# Shaping a minibinder against a Paenibacillus barstar domain protein

The starting design is a 63-residue minibinder that lays its first and third helices against loops and strands of its target, a barstar (barnase inhibitor) domain-containing protein from Paenibacillus. All structures and binding outcomes here are computed predictions, not measurements.

Target sequence: MPVHEFVIENRSDVENSSYLTYTRDSNGDLYREGLIVIEYTSIDDEFIEYINDSLNWISTWNPSTEQNGMGLNHIGVTLIDGSNLITFKGIIQSWADMLKYAPQKIILNRSYCILKSDLLKKLGKLVHLIERAEIETKCILHLGI

Starting design: DNYNLDVADYLLRFAAKVAGPDTYNRWAARYQRLKAAGADTPEELAEIQRLIREMTLELEKFQ

This is the structural model for those sequences.
Amino acid sequence: MPVHEFVIENRSDVENSSYLTYTRDSNGDLYREGLIVIEYTSIDDEFIEYINDSLNWISTWNPSTEQNGMGLNHIGVTLIDGSNLITFKGIIQSWADMLKYAPQKIILNRSYCILKSDLLKKLGKLVHLIERAEIETKCILHLGI
Amino acid sequence: DNYNLDVADYLLRFAAKVAGPDTYNRWAARYQRLKAAGADTPEELAEIQRLIREMTLELEKFQ
Repeated sequence: MPVHEFVIENRSDVENSSYLTYTRDSNGDLYREGLIVIEYTSIDDEFIEYINDSLNWISTWNPSTEQNGMGLNHIGVTLIDGSNLITFKGIIQSWADMLKYAPQKIILNRSYCILKSDLLKKLGKLVHLIERAEIETKCILHLGI
Repeated sequence: DNYNLDVADYLLRFAAKVAGPDTYNRWAARYQRLKAAGADTPEELAEIQRLIREMTLELEKFQ
């Protein structure tokens, strides 16, 4: 299952780097400029698609085109910073709160099955990363499929 | 389990909807060769990552 990754980044590194490079190995481990990334979370694409309408309420920036937009680029990268981190955190926390009422096995899009506990753990980690980005005056870089 | 093959397969399914048939067929042929080989050796890993990057750069325009 393809995933979306979320990492903490400095906006200046994303803006100024012609070649800030994230890669994945055959196990899906994430590398930043050849160094293993330890603090990140992965969210399954099926879940990102499921909540996508709410994600479109977030103002975002596309580093590749240097254009502002709304929501996540499912292919390619998206940057979220500043006050937009507050909106992102609120949306993700709201989904996490709602999912507490879901059954143990969640079925999305009529066929995709995920354990509620696994999803809540990943969403909780994402909220934590957003809070750290806020505290450290950094941003969240979203890596799409 | 090979994450790069999963990503390439996803991108090919999206490409089938938006890319021209010649472009799709060239990407699919490369994918099938890499899938059959296992995409495990350093050279195969580099090739699957190049394929993913080429598809990503072309397909991000259609979202």

In helix 1, binder Tyr3 nestles among target Pro2, Val3, Arg24 and Gly28, while binder Val7 and Tyr10 reach target Ile145. Binder Leu11, Phe14, Thr56, Glu60 and Gln63 gather around target Ile75. Each variant is compared with the parent sequence, meaning the best design so far.

## 1. Leu59→Val

Binder Leu59, in helix 3, only grazes target Ile75. What happens with a shorter, branched valine?

Result: Computed binding goes down, and the parent sequence stays. The variant has no reliable placement on the target, so contacts cannot explain the loss. Valine's weaker preference for helices may contribute.

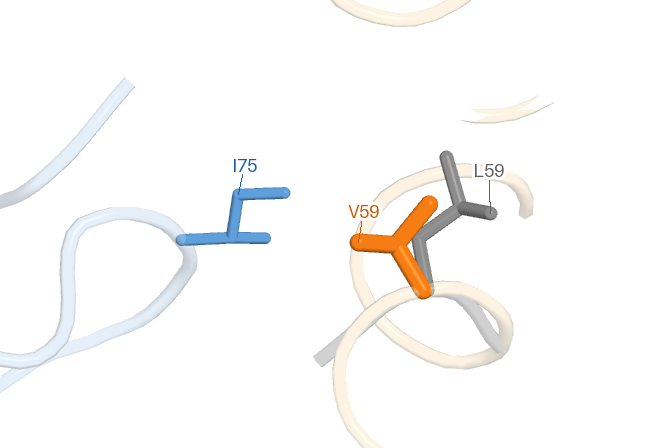
Leu59→Val laid onto the parent's pose beside target Ile75, with the old side chain gray, the new one orange and target residues blue. Only one of the repeated predictions is pictured each time, with dashes for its possible hydrogen bonds; the text goes by what most predictions agree on, which may be fewer bonds.

## 2. Val7→Leu and Leu59→Lys

Binder Val7 rests against target Ile145, and binder Leu59 brushes target Ile75. How does the design fare with the first enlarged and the second charged?

Result: The pair is predicted to be damaging and is dropped. No dependable binding arrangement emerges, and neither substitution can be blamed alone.

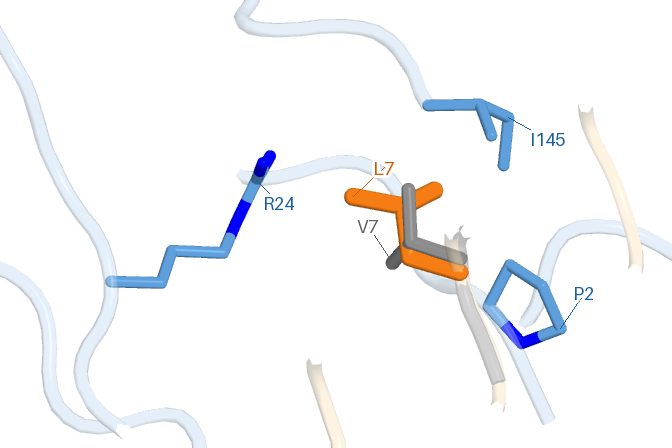
Val7→Leu laid onto the parent's pose, with target Pro2, Arg24 and Ile145.

## 3. Asp6→Leu

Binder Asp6, in helix 1, makes only glancing contact with target Met1 and Pro2. What does exchanging its charge for a hydrocarbon side chain do?

Result: The modelled interface improves greatly, and this variant becomes the parent sequence. Leu6 settles against both residues, although binder Tyr3 stops packing against target Val3. Methionine and proline offer a nonpolar surface, which probably suits leucine better than a carboxylate that prefers water.

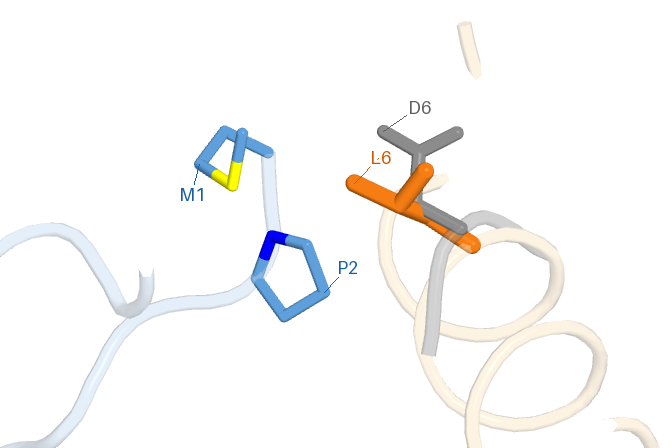
Asp6→Leu beside target Met1 and Pro2.

## 4. Phe14→Gly

From helix 1, binder Phe14 presses on target Ile75. What follows when its side chain is removed?

Result: Computed binding falls sharply, so Phe14 stays. Glycine makes no lasting target contact and the binder shifts, separating its Leu6, Val7 and Leu57 from target Pro2, Ile145 and Tyr19, respectively. The ring probably helps seat the binder, and flexible glycine may also loosen the helix.

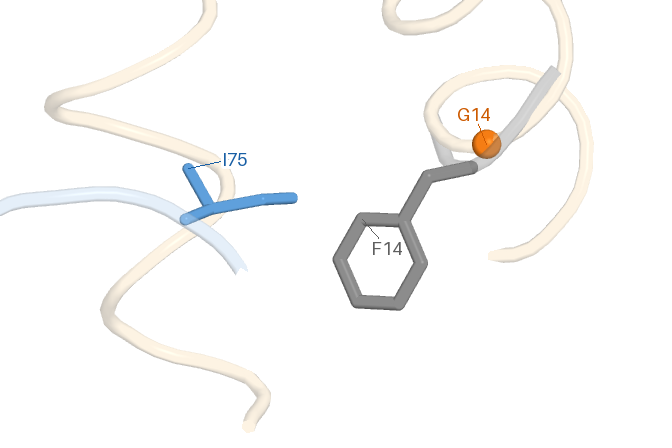
Phe14→Gly beside target Ile75.

## 5. Asp1→Ala

Binder Asp1, in the opening loop, lightly touches target Ser26. How does alanine compare?

Result: The substitution is predicted to be tolerated, with no clear gain, and is not kept. Ala1 touches Ser26 just as lightly, suggesting that the charge matters little. Elsewhere, binder Leu57 loses contact with target Tyr19.

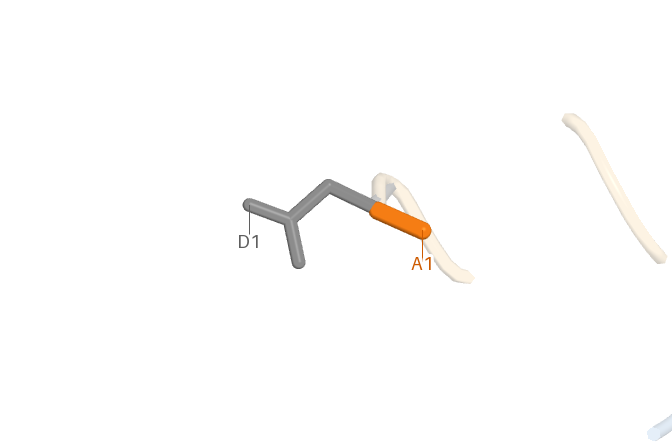
Asp1→Ala, with no target residue near enough to draw.

## 6. Thr56→Ile

Binder Thr56, in helix 3, lies against target Ile75. What is the effect of a larger, fully nonpolar side chain?

Result: The modelled interface deteriorates, and Thr56 is retained. Ile56 reaches both target Ile75 and Ile145. Binder Leu11 replaces Val7 against Ile145, and binder Tyr10 gains a hydrogen bond to target Asp45. These contacts do not readily explain the decline, but they show that new contacts need not make a better design.

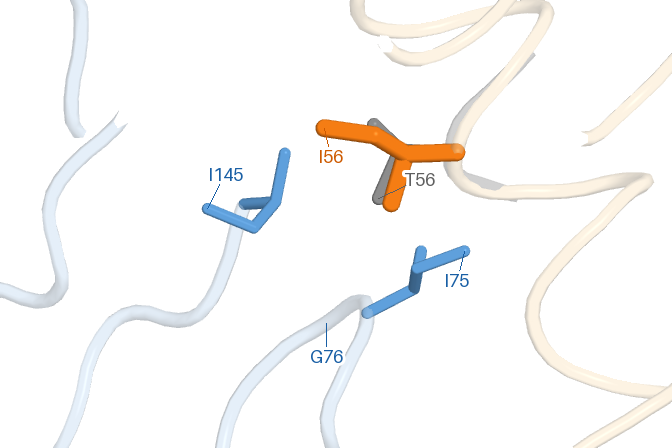
Thr56→Ile with target Ile75, Gly76 and Ile145.

## 7. Tyr3→Phe and Leu59→Ile

Binder Tyr3 contacts target Pro2, Arg24 and Gly28, hydrogen-bonds to the backbone of target Val3, and pairs backbone to backbone with target Ser26. Binder Leu59 now rests on target Ile75. What if Tyr3 loses its hydroxyl while Leu59 changes its branching?

Result: Together they are predicted to be severely damaging, and both are discarded. The binder finds no convincing position. Losing the hydroxyl's bond to Val3 is a plausible cause, but Ile59 could also be responsible.

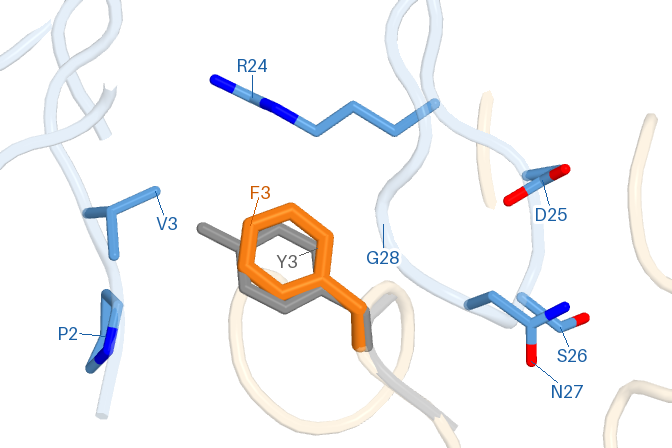
Tyr3→Phe laid onto the parent's pose, with target Pro2, Val3 and Arg24 through Gly28.

## 8. Asn4→Lys

Binder Asn4, in helix 1, hydrogen-bonds to the backbone of target Arg24 and Asp25. How does a long, positively charged lysine behave here?

Result: Computed binding drops steeply, leaving the parent sequence unchanged. The complex cannot be modelled reliably. Asparagine's short amide probably meets the target backbone with a geometry that lysine cannot reproduce.

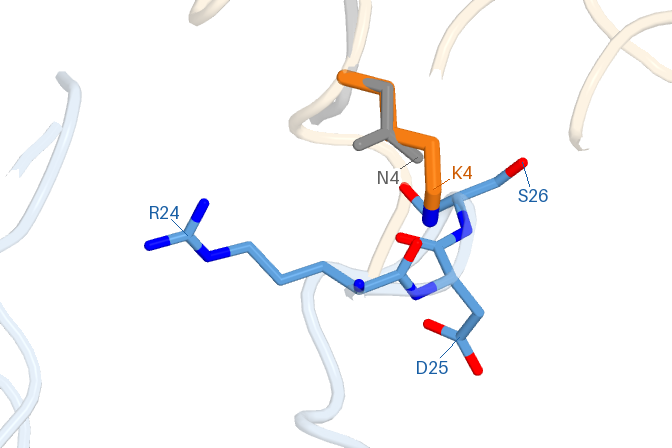
Asn4→Lys laid onto the parent's pose, with target Arg24, Asp25 and Ser26.

## 9. Glu60→Asp

In helix 3, binder Glu60 hydrogen-bonds to target Ser64 and leans on target Ile75. What happens with the same charge on a shorter side chain?

Result: Computed binding is about level, and Glu60 stays. Asp60 bonds to target Asn62 instead, while binder Tyr10 and Thr56 lose their packing on target Pro2 and Ile75, respectively. The new hydrogen bond may offset the losses.

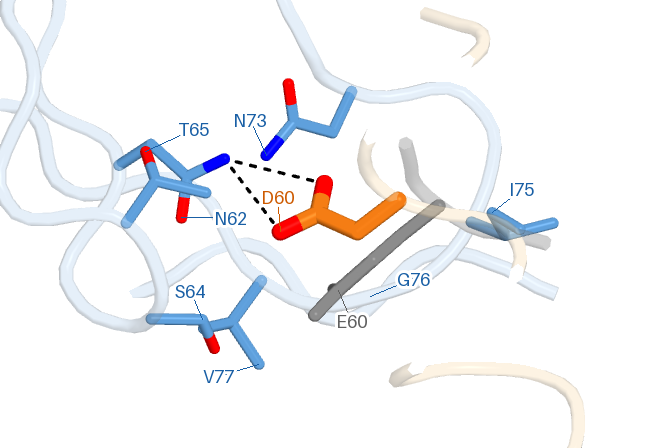
Glu60→Asp among target residues including Asn62, Ser64 and Ile75.

## 10. Phe14→Leu

Binder Phe14 meets target Ile75 with an aromatic side chain. How does a smaller, aliphatic one compare?

Result: Leucine is predicted to be damaging and is not adopted. It still contacts Ile75, though binder Leu57 parts from target Tyr19. Taken with the glycine variant, this suggests that the ring's size or shape matters beyond simply reaching Ile75.

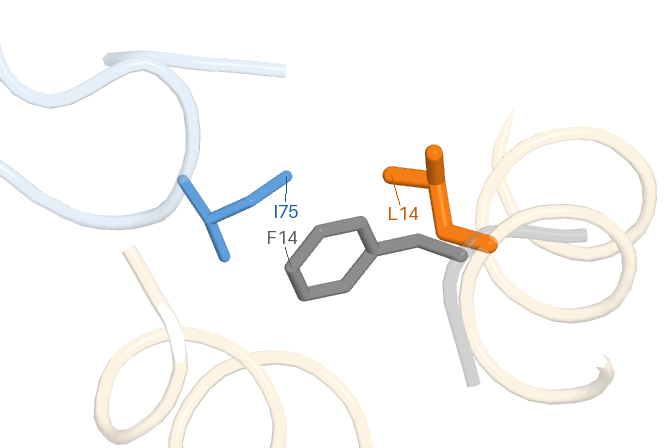
Phe14→Leu beside target Ile75.

## 11. Leu6→Phe

Binder Leu6 sits against target Met1 and Pro2. What does a bulkier aromatic residue do here?

Result: The modelled interface deteriorates markedly, so Leu6 remains. Phe6 only skims Met1 and no longer packs against Pro2. Being nonpolar is apparently not enough, and the rigid ring may fit this surface poorly.

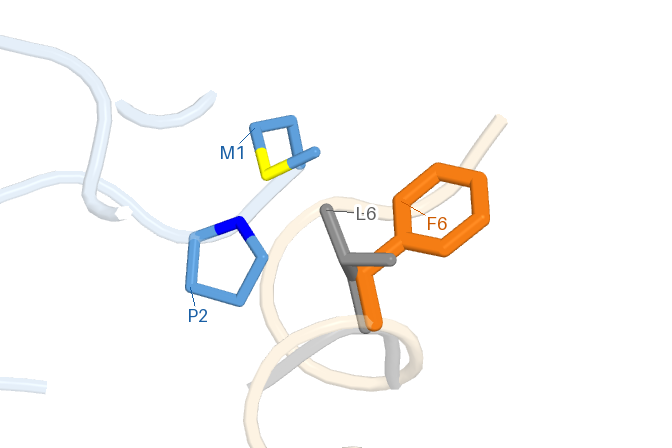
Leu6→Phe beside target Met1 and Pro2.

## 12. Tyr3→Phe and Leu57→Tyr

Binder Tyr3 bridges target Pro2 and Val3 and the target's Arg24 to Gly28 stretch, while binder Leu57, in helix 3, contacts target Tyr19. What comes of changing both?

Result: Computed binding goes far down, and neither substitution is kept. No trustworthy placement is found. Both variants containing Phe3 fare badly, which casts suspicion on the missing hydroxyl, but neither tests it alone.

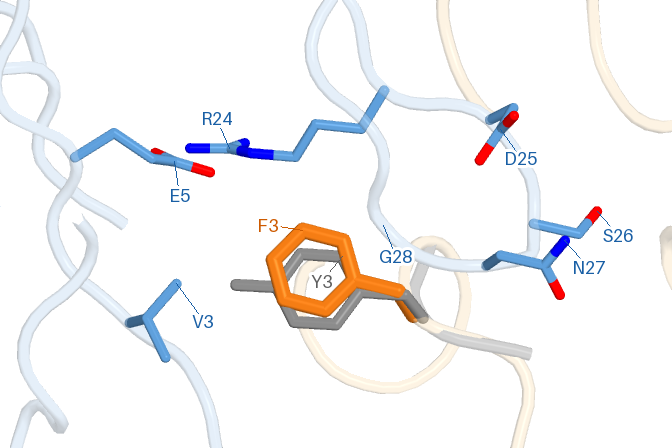
Tyr3→Phe laid onto the parent's pose, with target Val3, Glu5 and Arg24 through Gly28.

## 13. Leu57→Glu

Binder Leu57 lies against target Tyr19. What if it becomes a charged glutamate?

Result: The modelled interface is about as good as before, and the parent sequence stands. Glu57 has no consistent target partner, so the Tyr19 contact appears dispensable.

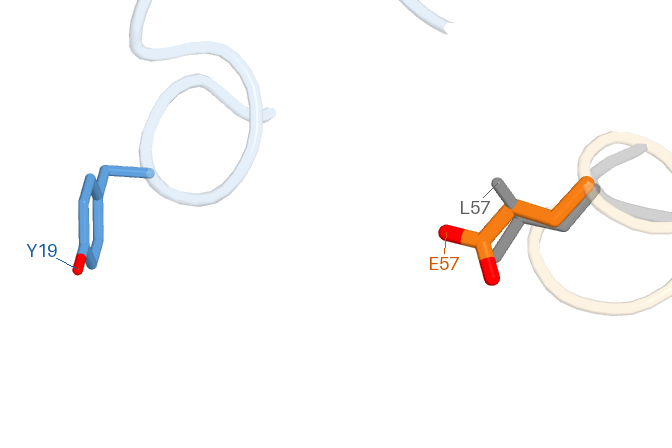
Leu57→Glu with target Tyr19.

## 14. Tyr3→Ser

Binder Tyr3 fits among target Pro2, Arg24 and Gly28 and bonds to the target backbone at Val3 and Ser26. How does serine, with a hydroxyl but no ring, perform?

Result: This substitution is predicted to be highly damaging and is rejected. The binder's position becomes uncertain. Serine is probably too small to supply the packing or to carry its hydroxyl as far as Val3.

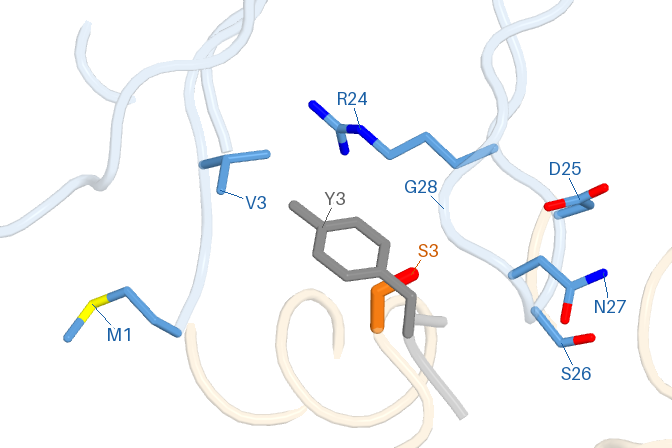
Tyr3→Ser laid onto the parent's pose, with target Met1, Val3 and Arg24 through Gly28.

## 15. Leu45→Glu

Binder Leu45, in helix 3, rests on target Asp25. What happens when an acidic residue takes its place?

Result: Computed binding goes up, and Glu45 joins Leu6 in the parent sequence. It keeps the Asp25 contact and adds a hydrogen bond to the backbone of target Ser26. Binder Asn4 loses its bond to Asp25, and binder Leu57 leaves target Tyr19. The new bond to this polar loop may outweigh those losses and any repulsion between the acids.

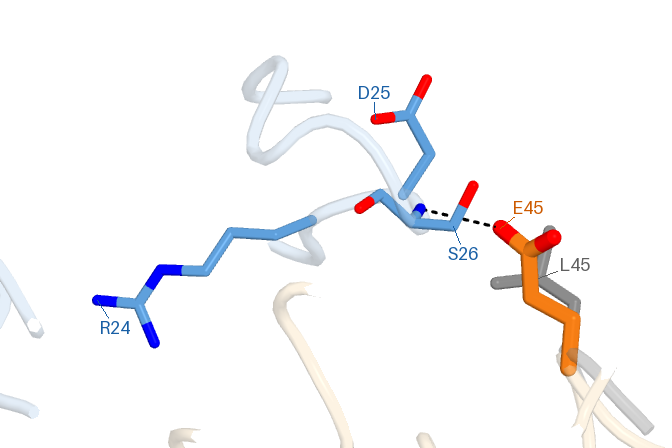
Leu45→Glu with target Arg24, Asp25 and Ser26.

## 16. Asp1→Ser and Leu6→Ile

Binder Asp1 grazes target Ser26, and binder Leu6 contacts target Met1 and Pro2. What do a neutral first residue and a differently branched sixth do together?

Result: The combination is predicted to be advantageous, and both substitutions enter the parent sequence. Ser1 still only grazes Ser26, while Ile6 packs against Pro2 alone. Binder Leu11 takes over target Ile145 from binder Val7 and Tyr10. Helix 1 may sit more favorably, but neither substitution can be credited separately.

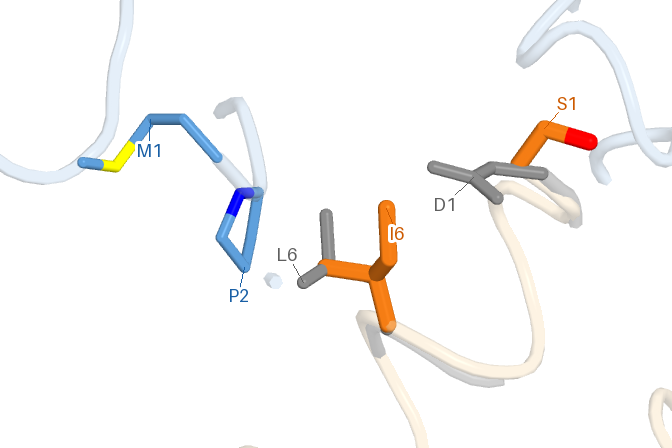
Leu6→Ile, made together with Asp1→Ser, beside target Met1 and Pro2.

## 17. Asn2→His and Asn4→Glu

Binder Asn2, in the opening loop, lies against target Ser26, and binder Asn4 hydrogen-bonds to the backbone of target Arg24. What follows from replacing both amides?

Result: The modelled interface deteriorates badly, and the pair is set aside. Neither new residue holds a target contact. The binder moves, and its Tyr3 loses target Pro2, Val3 and Arg24, while its Tyr10 picks up target Met1, Asp45 and Glu46. Losing Asn4 would fit the lysine result as a cause, although His2 may contribute.

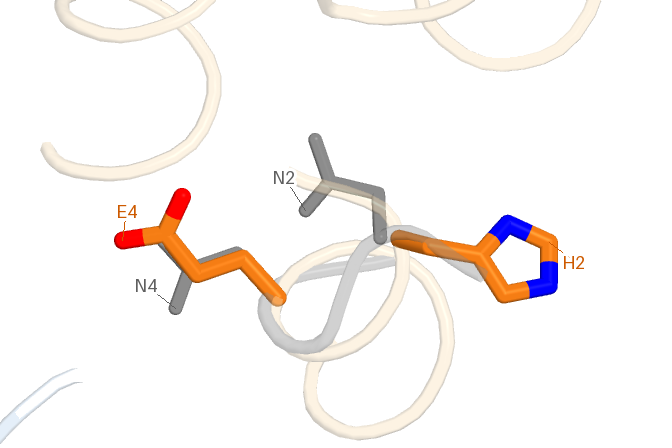
Asn4→Glu and Asn2→His, with the parent laid onto the new pose and no target residue near enough to draw.

## What the predictions favor

The best design carries Asp1→Ser, Asp6→Ile and Leu45→Glu. Its computed binding is far better than that of the starting design, and its interface is modelled with confidence.

Final design: SNYNLIVADYLLRFAAKVAGPDTYNRWAARYQRLKAAGADTPEEEAEIQRLIREMTLELEKFQ

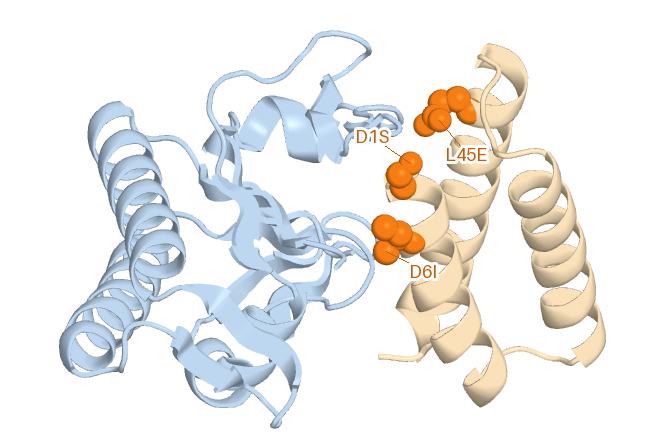
The whole final complex, with the target pale blue, the binder pale orange and side chains that differ from the start as orange spheres.

The predictions favor a binder that holds two regions of this target. The first combines the target's N-terminus with its Arg24 to Gly28 stretch. Here binder position 3 favors tyrosine, offering a ring for packing and a hydroxyl for hydrogen bonding. Position 6 favors a medium-sized aliphatic residue, leucine or isoleucine, against target Pro2, which binder Tyr10 also touches. The binder's polar Asn4, Glu45 and Gln49 hydrogen-bond to the target backbone.

The second region centers on target Ile75, surrounded by binder Leu11, Phe14, Thr56, Leu59, Glu60 and Gln63. Gln63 also bonds to the target backbone at His74 and Ile75. Among the residues tried, the predictions prefer phenylalanine at binder position 14, threonine at 56 and leucine at 59, while either acid serves at 60. Binder positions 1 and 57 appear more forgiving.

The changes to avoid, by these predictions, are shrinking binder Tyr3 or Phe14, trading Asn4 for a long charged residue, and placing phenylalanine at 6, isoleucine at 56 or valine at 59. Across the site, well-fitted nonpolar side chains and hydrogen bonds to the target backbone appear to count for more than added hydrophobic bulk.